The target was the polymerase beta nucleotidyltransferase domain-containing protein from Campylobacterota.

Target sequence: MRLQRSEIDIIKSTLHEIIDDAKIFLFGSRTDDTKKGGDIDLFVQTRKSITLKDELKILSRMELRGIGRKIDLIIQTPQTPPQKLFETILKEGILL

Starting nanobody, numbered sequentially along the chain: QVQLVETGGGLVQTGGSLRLSCKASGRIDSSAIMGWFRQAPGKERDFVAKISSSGSSTTYADSVKGRFTISRDNASNMVYLLMNNLKPEDTAVYYCAAGSPFTKDSNSPAYYRYWGQGTQVTVSS

Co-folded model of the target and the binder:
């Protein structure tokens, strides 16, 4: 796993401030994992309705709290259309 | 609540043209990227086109490049998809969507938060 414990703690605490029921998965993108400074790919499941404003707030807080890598955040709510990508992440991703 | 409503779908002959409209109502973040996606029966939603919040940057799927044009009018909260030289392969339900400008890959439907109900486009041979 390519996350430090301090990064995991920041991600979990920041997400749970806004999305208190979040299930948070780390997943590998199709991008080359050997790239220096690779993105953090996060998948969040929630039963809450999440606005774009909420999403931007989460990302900005993570950056301010010390996440120096770019975060790609995917959020599945009850209103999110189904996608095969979500099945792959749930099967192969790492629950944080 | 944010609502996206697509109009302008219908039946058209091969080689024809249609203009889809998407009216956004409610409070969409002014920085939002707007996109068009399409879904044929039994397939996933495919990327068609996207446009930046200012309208200055557009991206198209290879299959529609040169035939389709996305535009937006921020004063009226409208997004348009002009579809020229339509082919039977363009037959699908077309969806308007709004998403975050901070994603590295906003061609994926996974990064769009708000979706319209869709409008059917059928291209007959």
């Amino acid at each position: 796993m390519r996350l430090q414990r301090s990064e995991i703690d920041i991600i979990k605490s920041t997400l749970h401030e806004i999305i208190d029921d979040a299930k948070i998965f780390l997943f590998g993108s199709r991008t080359d994992d050997t790239k220096k400074g690779g993105d953090i790919d996060l998948f969040v499941q929630t039963r809450k309705s999440i606005t774009l404003k909420d999403e931007l707030k989460i990302l900005s807080r993570m950056e301010l709290r010390g996440i120096g890598r770019k975060i790609d955040l995917i959020i599945q709510t009850p209103q999110t259309p189904p996608q095969k990508l979500f099945e792959t992440i749930l099967k192969e991703g790492i629950l944080l | 609540q944010v609502q996206l409503v697509e109009t302008g779908g219908g039946l058209v002959q091969t080689g024809g043209s249609l203009r889809l409209s998407c009216k956004a109502s409610g409070r969409i973040d002014s920085s939002a990227i707007m996109g068009w996606f399409r879904q044929a029966p039994g397939k996933e939603r495919d990327f068609v086109a996207k446009i930046s919040s200012s309208g200055s940057s557009t991206t198209y799927a290879d299959s529609v490049k040169g035939r389709f044009t996305i535009s937006r009018d921020n004063a009226s909260n409208m997004v348009y998809l002009l579809m020229n030289n339509l082919k039977p392969e363009d037959t699908a339900v077309y969806y308007c969507a709004a998403g975050s400008p901070f994603t590295k890959d906003s061609n994926s439907p996974a990064y769009y938060r708000y979706w319209g109900q869709g409008t059917q486009v059928t291209v007959s041979s």

Every structure and effect described here came from a prediction model, and binding was never measured.

The first variant combined P109D and Y111D in the binder's CDR3 loop, and predicted binding was greatly reduced. Pro109 had rested against the target's Gln83, and Tyr111 against its Asp72 and Ile74. With the two aspartates, the binder could not be placed reliably. Exchanging an aromatic ring for a negative charge beside Asp72 plausibly cost packing and added repulsion, although losing the rigid proline may also have mattered.

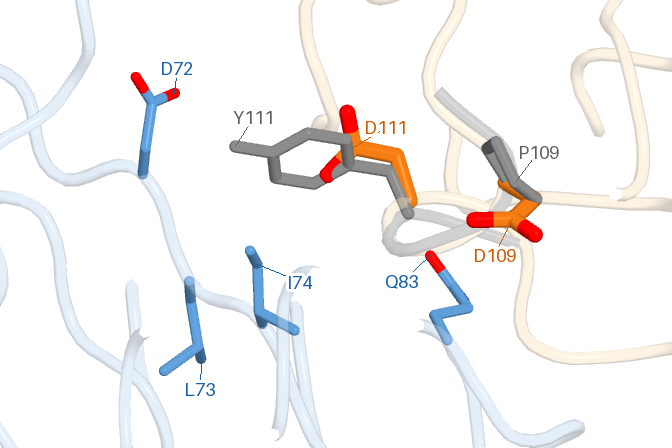
Y111D and P109D laid onto the earlier design's pose, with old side chains in gray, new ones in orange and target residues Asp72, Leu73, Ile74 and Gln83 in blue. Each close-up shows one of several predicted models, with close polar atoms joined by dashes; the text follows the consensus of the predictions, so the two can differ.

S108D and P109N, also made on the starting design, were expected to hurt severely. Ser108 had only grazed the target's Gln83, against which Pro109 packed, and the variant had no dependable binding geometry. Proline restricts the backbone, so its replacement may have loosened CDR3, but that effect could not be separated from the added charge.

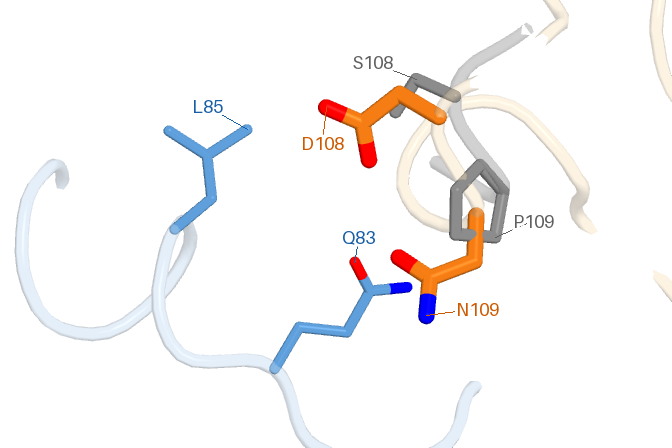
P109N and S108D beside the target's Gln83 and Leu85.

With A110S and Y114S in CDR3, predicted binding fell far below that of the starting design. Ala110 had packed against the target's Ile74 and Phe86 while its backbone hydrogen-bonded to Gln83, and Tyr114 had lain against the target's Leu52. No convincing complex emerged. Small, polar serines were probably poor partners for these hydrophobic surfaces, and the starting design remained the current lead.

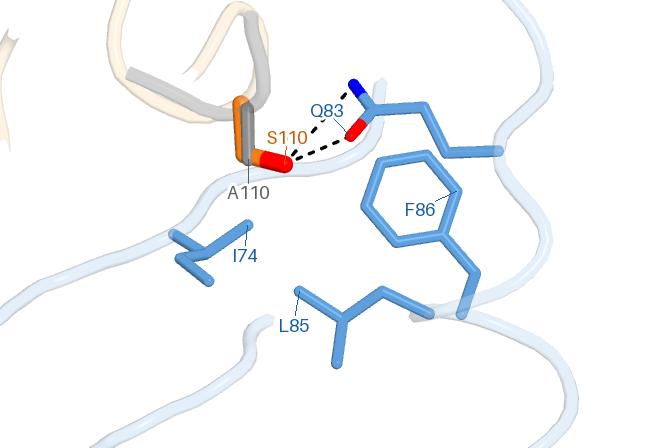
A110S among the target's Ile74, Gln83, Leu85 and Phe86.

Pairing S30D in CDR1 with F102Y in CDR3 improved predicted binding. Position 30 made no consistent target contact as either serine or aspartate. Tyr102 packed against the target's Leu56 as phenylalanine had, keeping the ring while adding a hydroxyl, and the binder's Arg113 gained a contact with the target's Thr51. These contacts did not reveal which edit helped. Both were carried forward in what became the current lead.

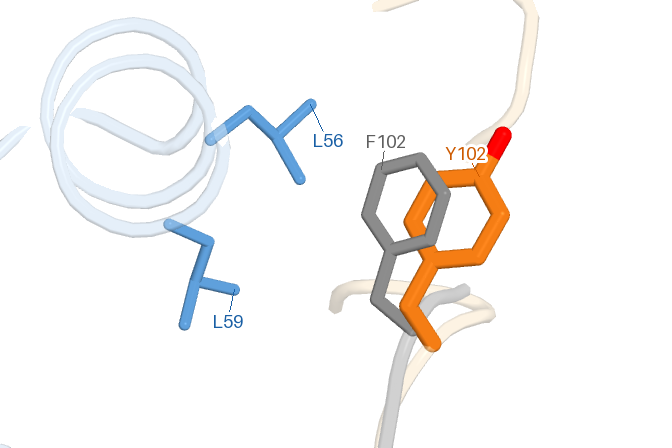
F102Y next to the target's Leu56 and Leu59.

The CDR3 edits T103D and P109N sharply reduced predicted binding relative to the current lead. Thr103 had brushed the target's Lys70 and Asp72, and Pro109 had by then only a light contact with its Gln83. The variant's position on the target was uncertain. Losing such slight contacts hardly explained this; repulsion from Asp72 or a change in loop shape seemed more likely.

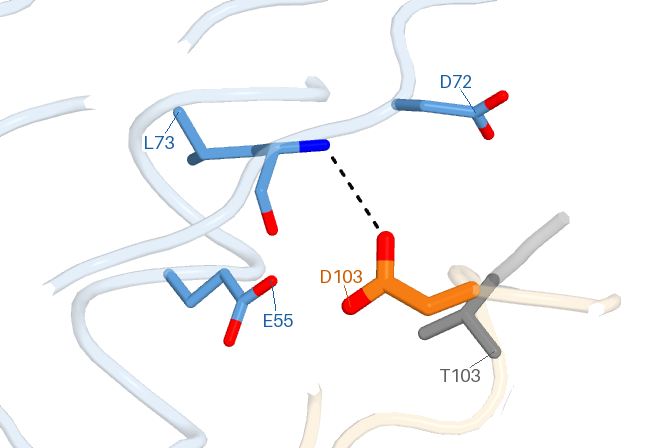
T103D with the target's Glu55, Asp72 and Leu73.

A variant carrying Y102F and Y111L was expected to hurt binding badly. Tyr102 had contacted the target's Leu56, while Tyr111 had hydrogen-bonded to its Asp72 and packed against both Asp72 and Ile74. The model found no trustworthy arrangement after the edits. Because the starting design had accommodated Phe102, suspicion fell mainly on Leu111, which had neither the flat ring nor the hydroxyl of tyrosine.

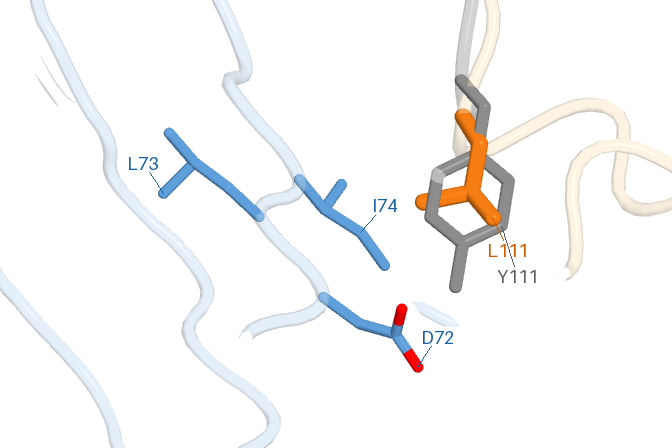
Y111L beside the target's Asp72, Leu73 and Ile74.

When D29Y in CDR1 was combined with R113Q in CDR3, predicted binding was much reduced. Asp29 had lain against the target's Leu52. Arg113 had formed a salt bridge with the target's Glu55, donated a hydrogen bond to the backbone of Ile75 and packed against Ile50 and Thr51. The variant lacked a well-defined binding mode. Neutral glutamine could not replace the salt bridge, though the bulkier Tyr29 may have contributed too.

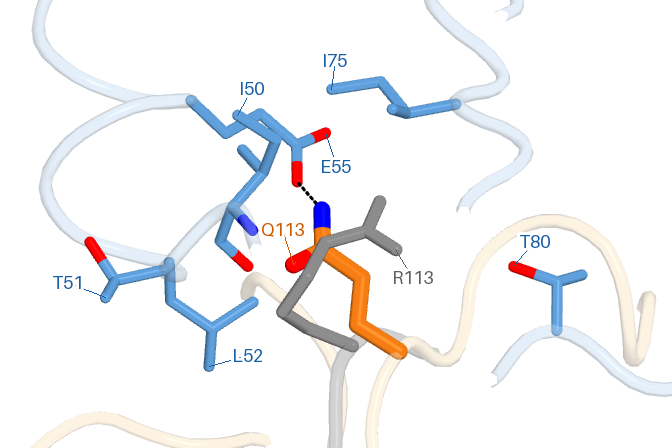
R113Q with target residues including Ile50, Thr51, Glu55 and Ile75.

A32D and R113D brought a large reduction in predicted binding. Ala32, in CDR1, had made only glancing contact with the target's Leu52, whereas Arg113 had been paired with its Glu55. No reliable complex was obtained. Reversing the charge at position 113 would be expected to turn attraction into repulsion, and a second carboxylate near a leucine offered no obvious compensation.

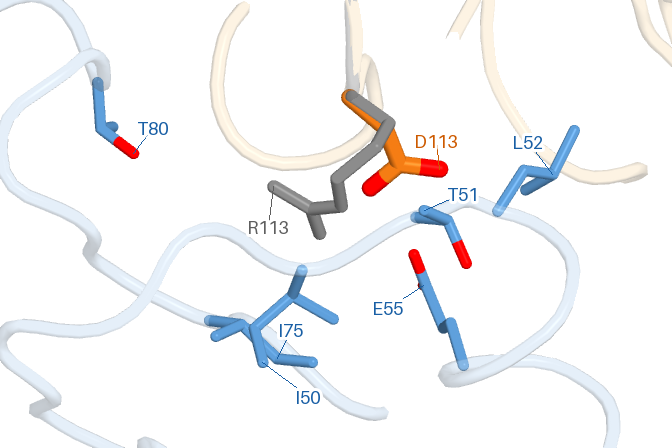
R113D laid onto the earlier design's pose, near the target's Ile50, Thr51, Glu55 and Ile75.

Together, S100D and Y111I in CDR3 were expected to hurt greatly. Ser100 had sat at the edge of contact with the target's Leu52, Glu55 and Leu56, and Tyr111 had engaged its Asp72 and Ile74. The edited binder could not be positioned with confidence. Aspartate probably suited neither the leucines nor the glutamate, while branched isoleucine could not reproduce the tyrosine's hydrogen bond.

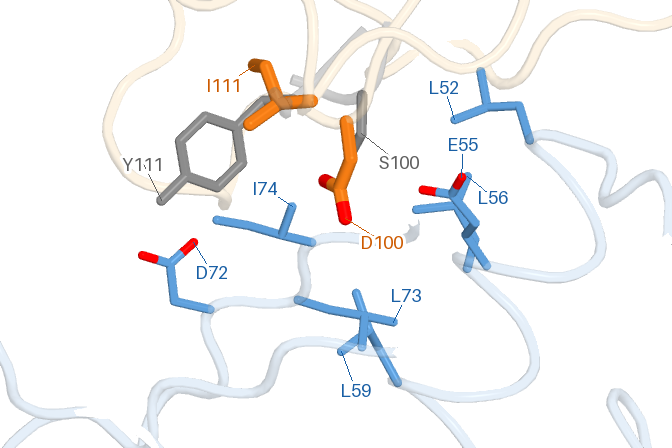
S100D and Y111I with target residues including Leu52, Glu55, Leu56, Asp72 and Ile74.

Y102F with K104R reduced predicted binding. Phe102 kept the contact with the target's Leu56 and added Leu59. Lys104, in CDR3, had formed a salt bridge with the target's Asp41 and held Asp72 through packing and a backbone hydrogen bond. Arg104 instead formed salt bridges with Asp39, Asp41 and Asp72. The extra charge pairing may have failed to repay the lost backbone bond, or the missing hydroxyl at position 102 may have mattered.

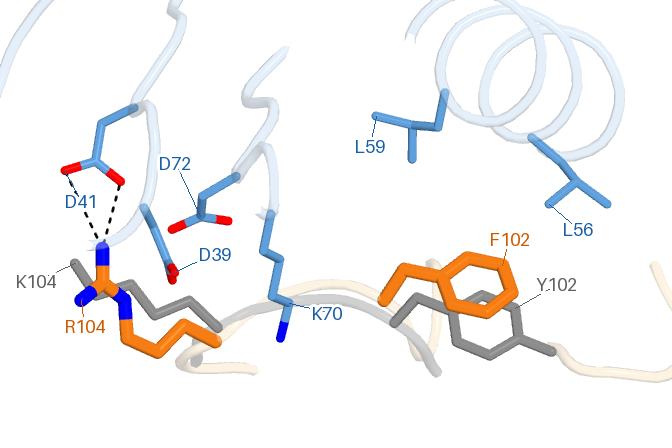
K104R and Y102F with target residues including Asp39, Asp41, Leu56, Leu59 and Asp72.

The variant with S108R and Y111R was expected to hurt binding. Position 108 exchanged a faint contact with the target's Gln83 for one with Leu85. Arg111 retained packing against the target's Ile74 and made a salt bridge to Asp72 in place of the tyrosine's hydrogen bond. Elsewhere, the binder's Ser100, Thr103 and Ala110 gained hydrogen bonds, but its Glu44 and Lys104 lost theirs to the target's Lys84 and Asp72, and its Arg113 no longer packed against the target's Ile50. A complementary charge thus seemed to come at the price of a less favorable arrangement overall.

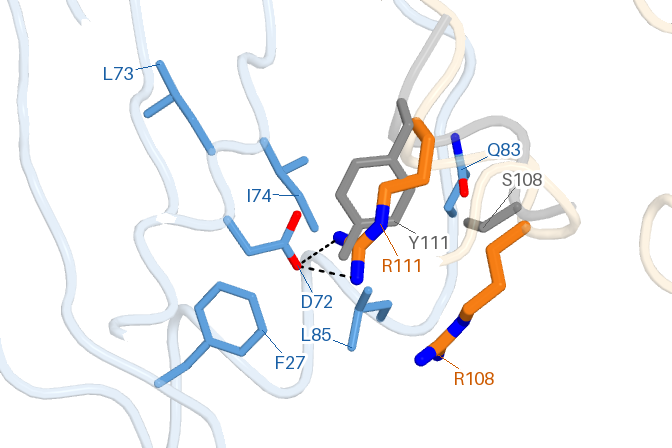
Y111R and S108R near the target's Asp72, Ile74, Gln83 and Leu85.

After Y102L and R113N, predicted binding was drastically reduced. The current lead had used Tyr102 against the target's Leu56 and Arg113 to link its Glu55 with the Ile75 backbone. The variant yielded no credible placement. Leucine preserved hydrophobic character at position 102, but asparagine was uncharged and probably too short to make the arginine's connections.

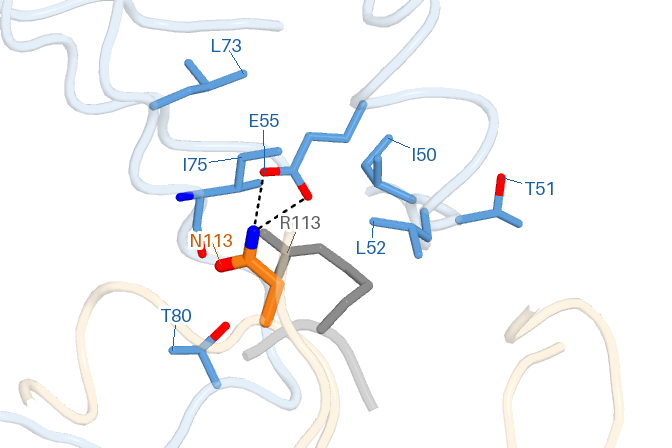
R113N amid target residues including Ile50, Thr51, Glu55 and Ile75.

Y102N and Y111F left predicted binding reduced. Asn102 contacted the target's Leu59 instead of Leu56. Phe111 packed along the target strand at Asp72, Leu73 and Ile74, but had no hydroxyl to bond with Asp72. The binder's Arg113 also shifted, leaving the target's Thr51 to pack against Ile75 and hydrogen-bond to the Ile50 backbone. The phenyl ring appeared sufficient for packing, so the cost may have lain in the lost hydroxyl or the smaller residue at position 102.

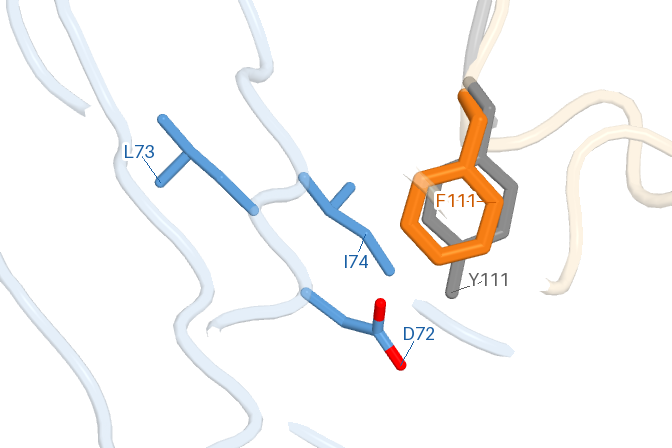
Y111F alongside the target's Asp72, Leu73 and Ile74.

Introducing T103W and Y111W was expected to hurt severely. Thr103 had only skimmed the target's Lys70 and Asp72, and Tyr111 had lain against that same aspartate and Ile74. The model could not settle on a complex. Two bulky indole rings may have crowded this stretch of the target, and the current lead was retained.

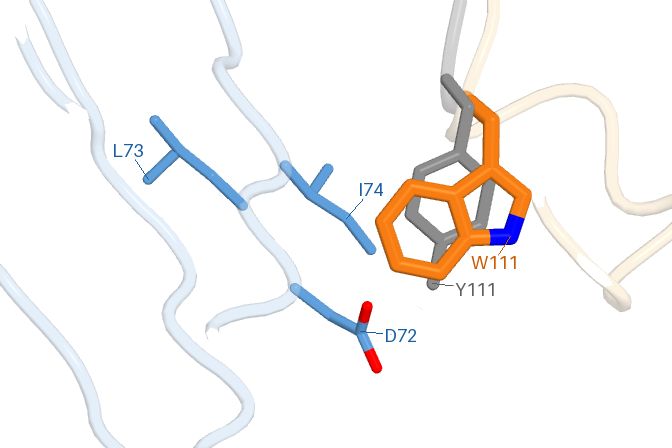
Y111W with the target's Asp72, Leu73 and Ile74.

For S100F with R113N, predicted binding was again greatly reduced. Ser100 had lightly touched the target helix bearing Leu52, Glu55 and Leu56, where Arg113 made its salt bridge. No secure binding geometry remained. Phenylalanine may have been too large for position 100, but the result also matched every other variant that removed Arg113.

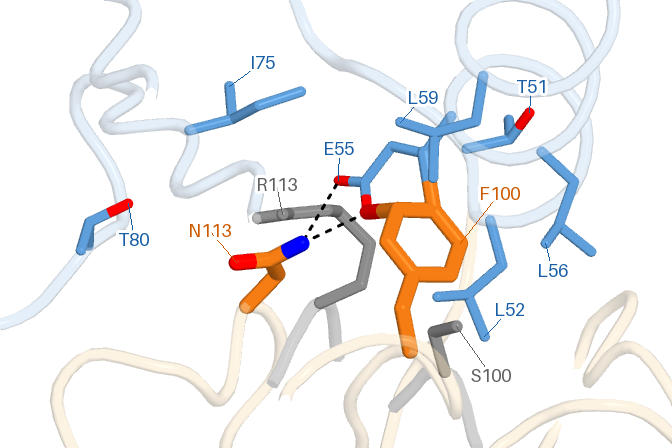
R113N and S100F with target residues including Leu52, Glu55, Leu56 and Ile75.

With G99R and Y114W in CDR3, predicted binding was greatly improved. Gly99 had grazed the target's Leu52, and Arg99 made no lasting target contact. Tyr114 had packed against the target's Thr51 and Leu52 and hydrogen-bonded to the Leu52 backbone; Trp114 packed against Leu52 and Gln79. The binder also gained a backbone hydrogen bond from Val2 to the target's Gln79, a hydrogen bond from Ser100 to its Glu55, and packing of Pro101 against its Leu52.

In exchange, the binder's Glu44 lost its hydrogen bond to the target's Lys84 backbone, Arg45 its contact with the target's Pro81, and Lys104 its salt bridge to the target's Asp41. The broader indole may have seated the loop better, or replacing flexible glycine may have stabilized its shape, but neither edit was tested alone. Both were kept, and this variant became the current lead.

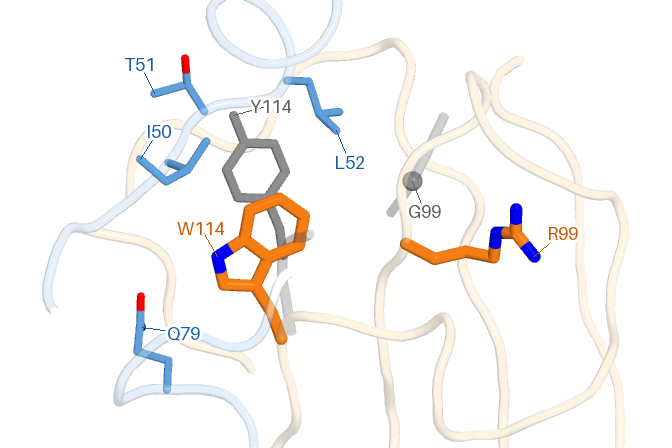
Y114W and G99R with the target's Ile50, Thr51, Leu52 and Gln79.

On this background, Y102N and K104R were expected to hurt. Tyr102 had spanned the target's Leu52, Leu56 and Leu59, whereas Asn102 reached only Leu59. Arg104 kept the lysine's packing and backbone hydrogen bond to the target's Asp72 and added salt bridges to Asp41 and Asp72, while the binder's Gln1 gained a hydrogen bond to the target's Ser49. These polar gains apparently did not offset the reduced cover of the leucine patch, and neither edit was kept.

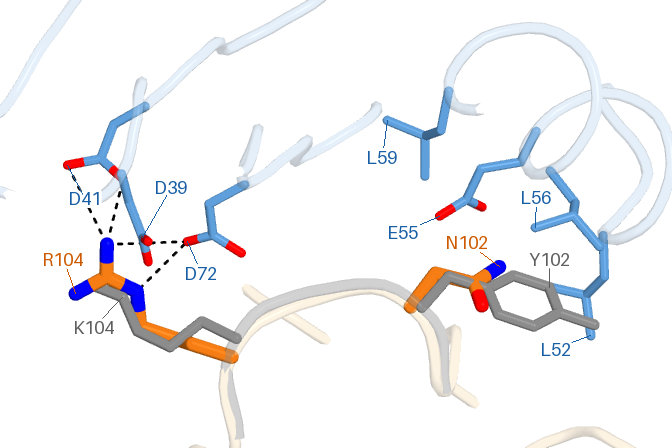
Y102N and K104R with target residues including Asp41, Leu52, Leu56, Leu59 and Asp72.

The best design overall carried S30D, G99R, F102Y and Y114W. Its interface was modelled with confidence, and its predicted binding was greatly improved over the start.

Final sequence: QVQLVETGGGLVQTGGSLRLSCKASGRIDDSAIMGWFRQAPGKERDFVAKISSSGSSTTYADSVKGRFTISRDNASNMVYLLMNNLKPEDTAVYYCAARSPYTKDSNSPAYYRWWGQGTQVTVSS

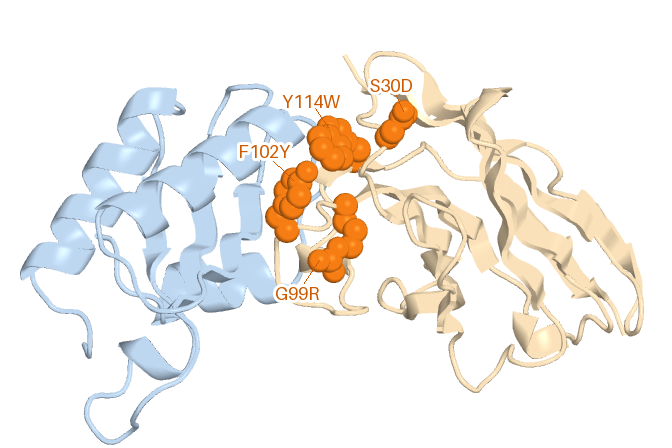
The whole final complex, with the target in pale blue, the binder in pale orange and side chains that differ from the start as orange spheres.

The predictions favored an interface carried mainly by CDR3, with aromatic side chains covering the target's hydrophobic surfaces: tyrosine at binder position 102 on Leu52, Leu56 and Leu59, tyrosine at 111 on Ile74, and tryptophan at 114 against Leu52 and Gln79. Tyr102 arrived with Asp30 and Trp114 with Arg99, so the support applied to those pairs. The preferred polar anchors were arginine at 113, reaching the target's Glu55 and nearby backbone, small serine at 100, bonding to the same glutamate, and lysine at 104 against the target's Asp72. Compact Pro109 and Ala110 met the target's Gln83 and Leu85, while the framework residues Glu44 and Trp115 engaged its Lys84 and Pro81.

Although paired edits left individual blame uncertain, the predictions argued against replacing the binder's Arg113, Tyr111 or Pro109, putting small polar residues at 102 or 114, and placing acidic or bulky side chains at 100 or 103. They favored preserving aromatic packing over adding salt bridges to the target's aspartates, since every variant that added such bridges had reduced predicted binding.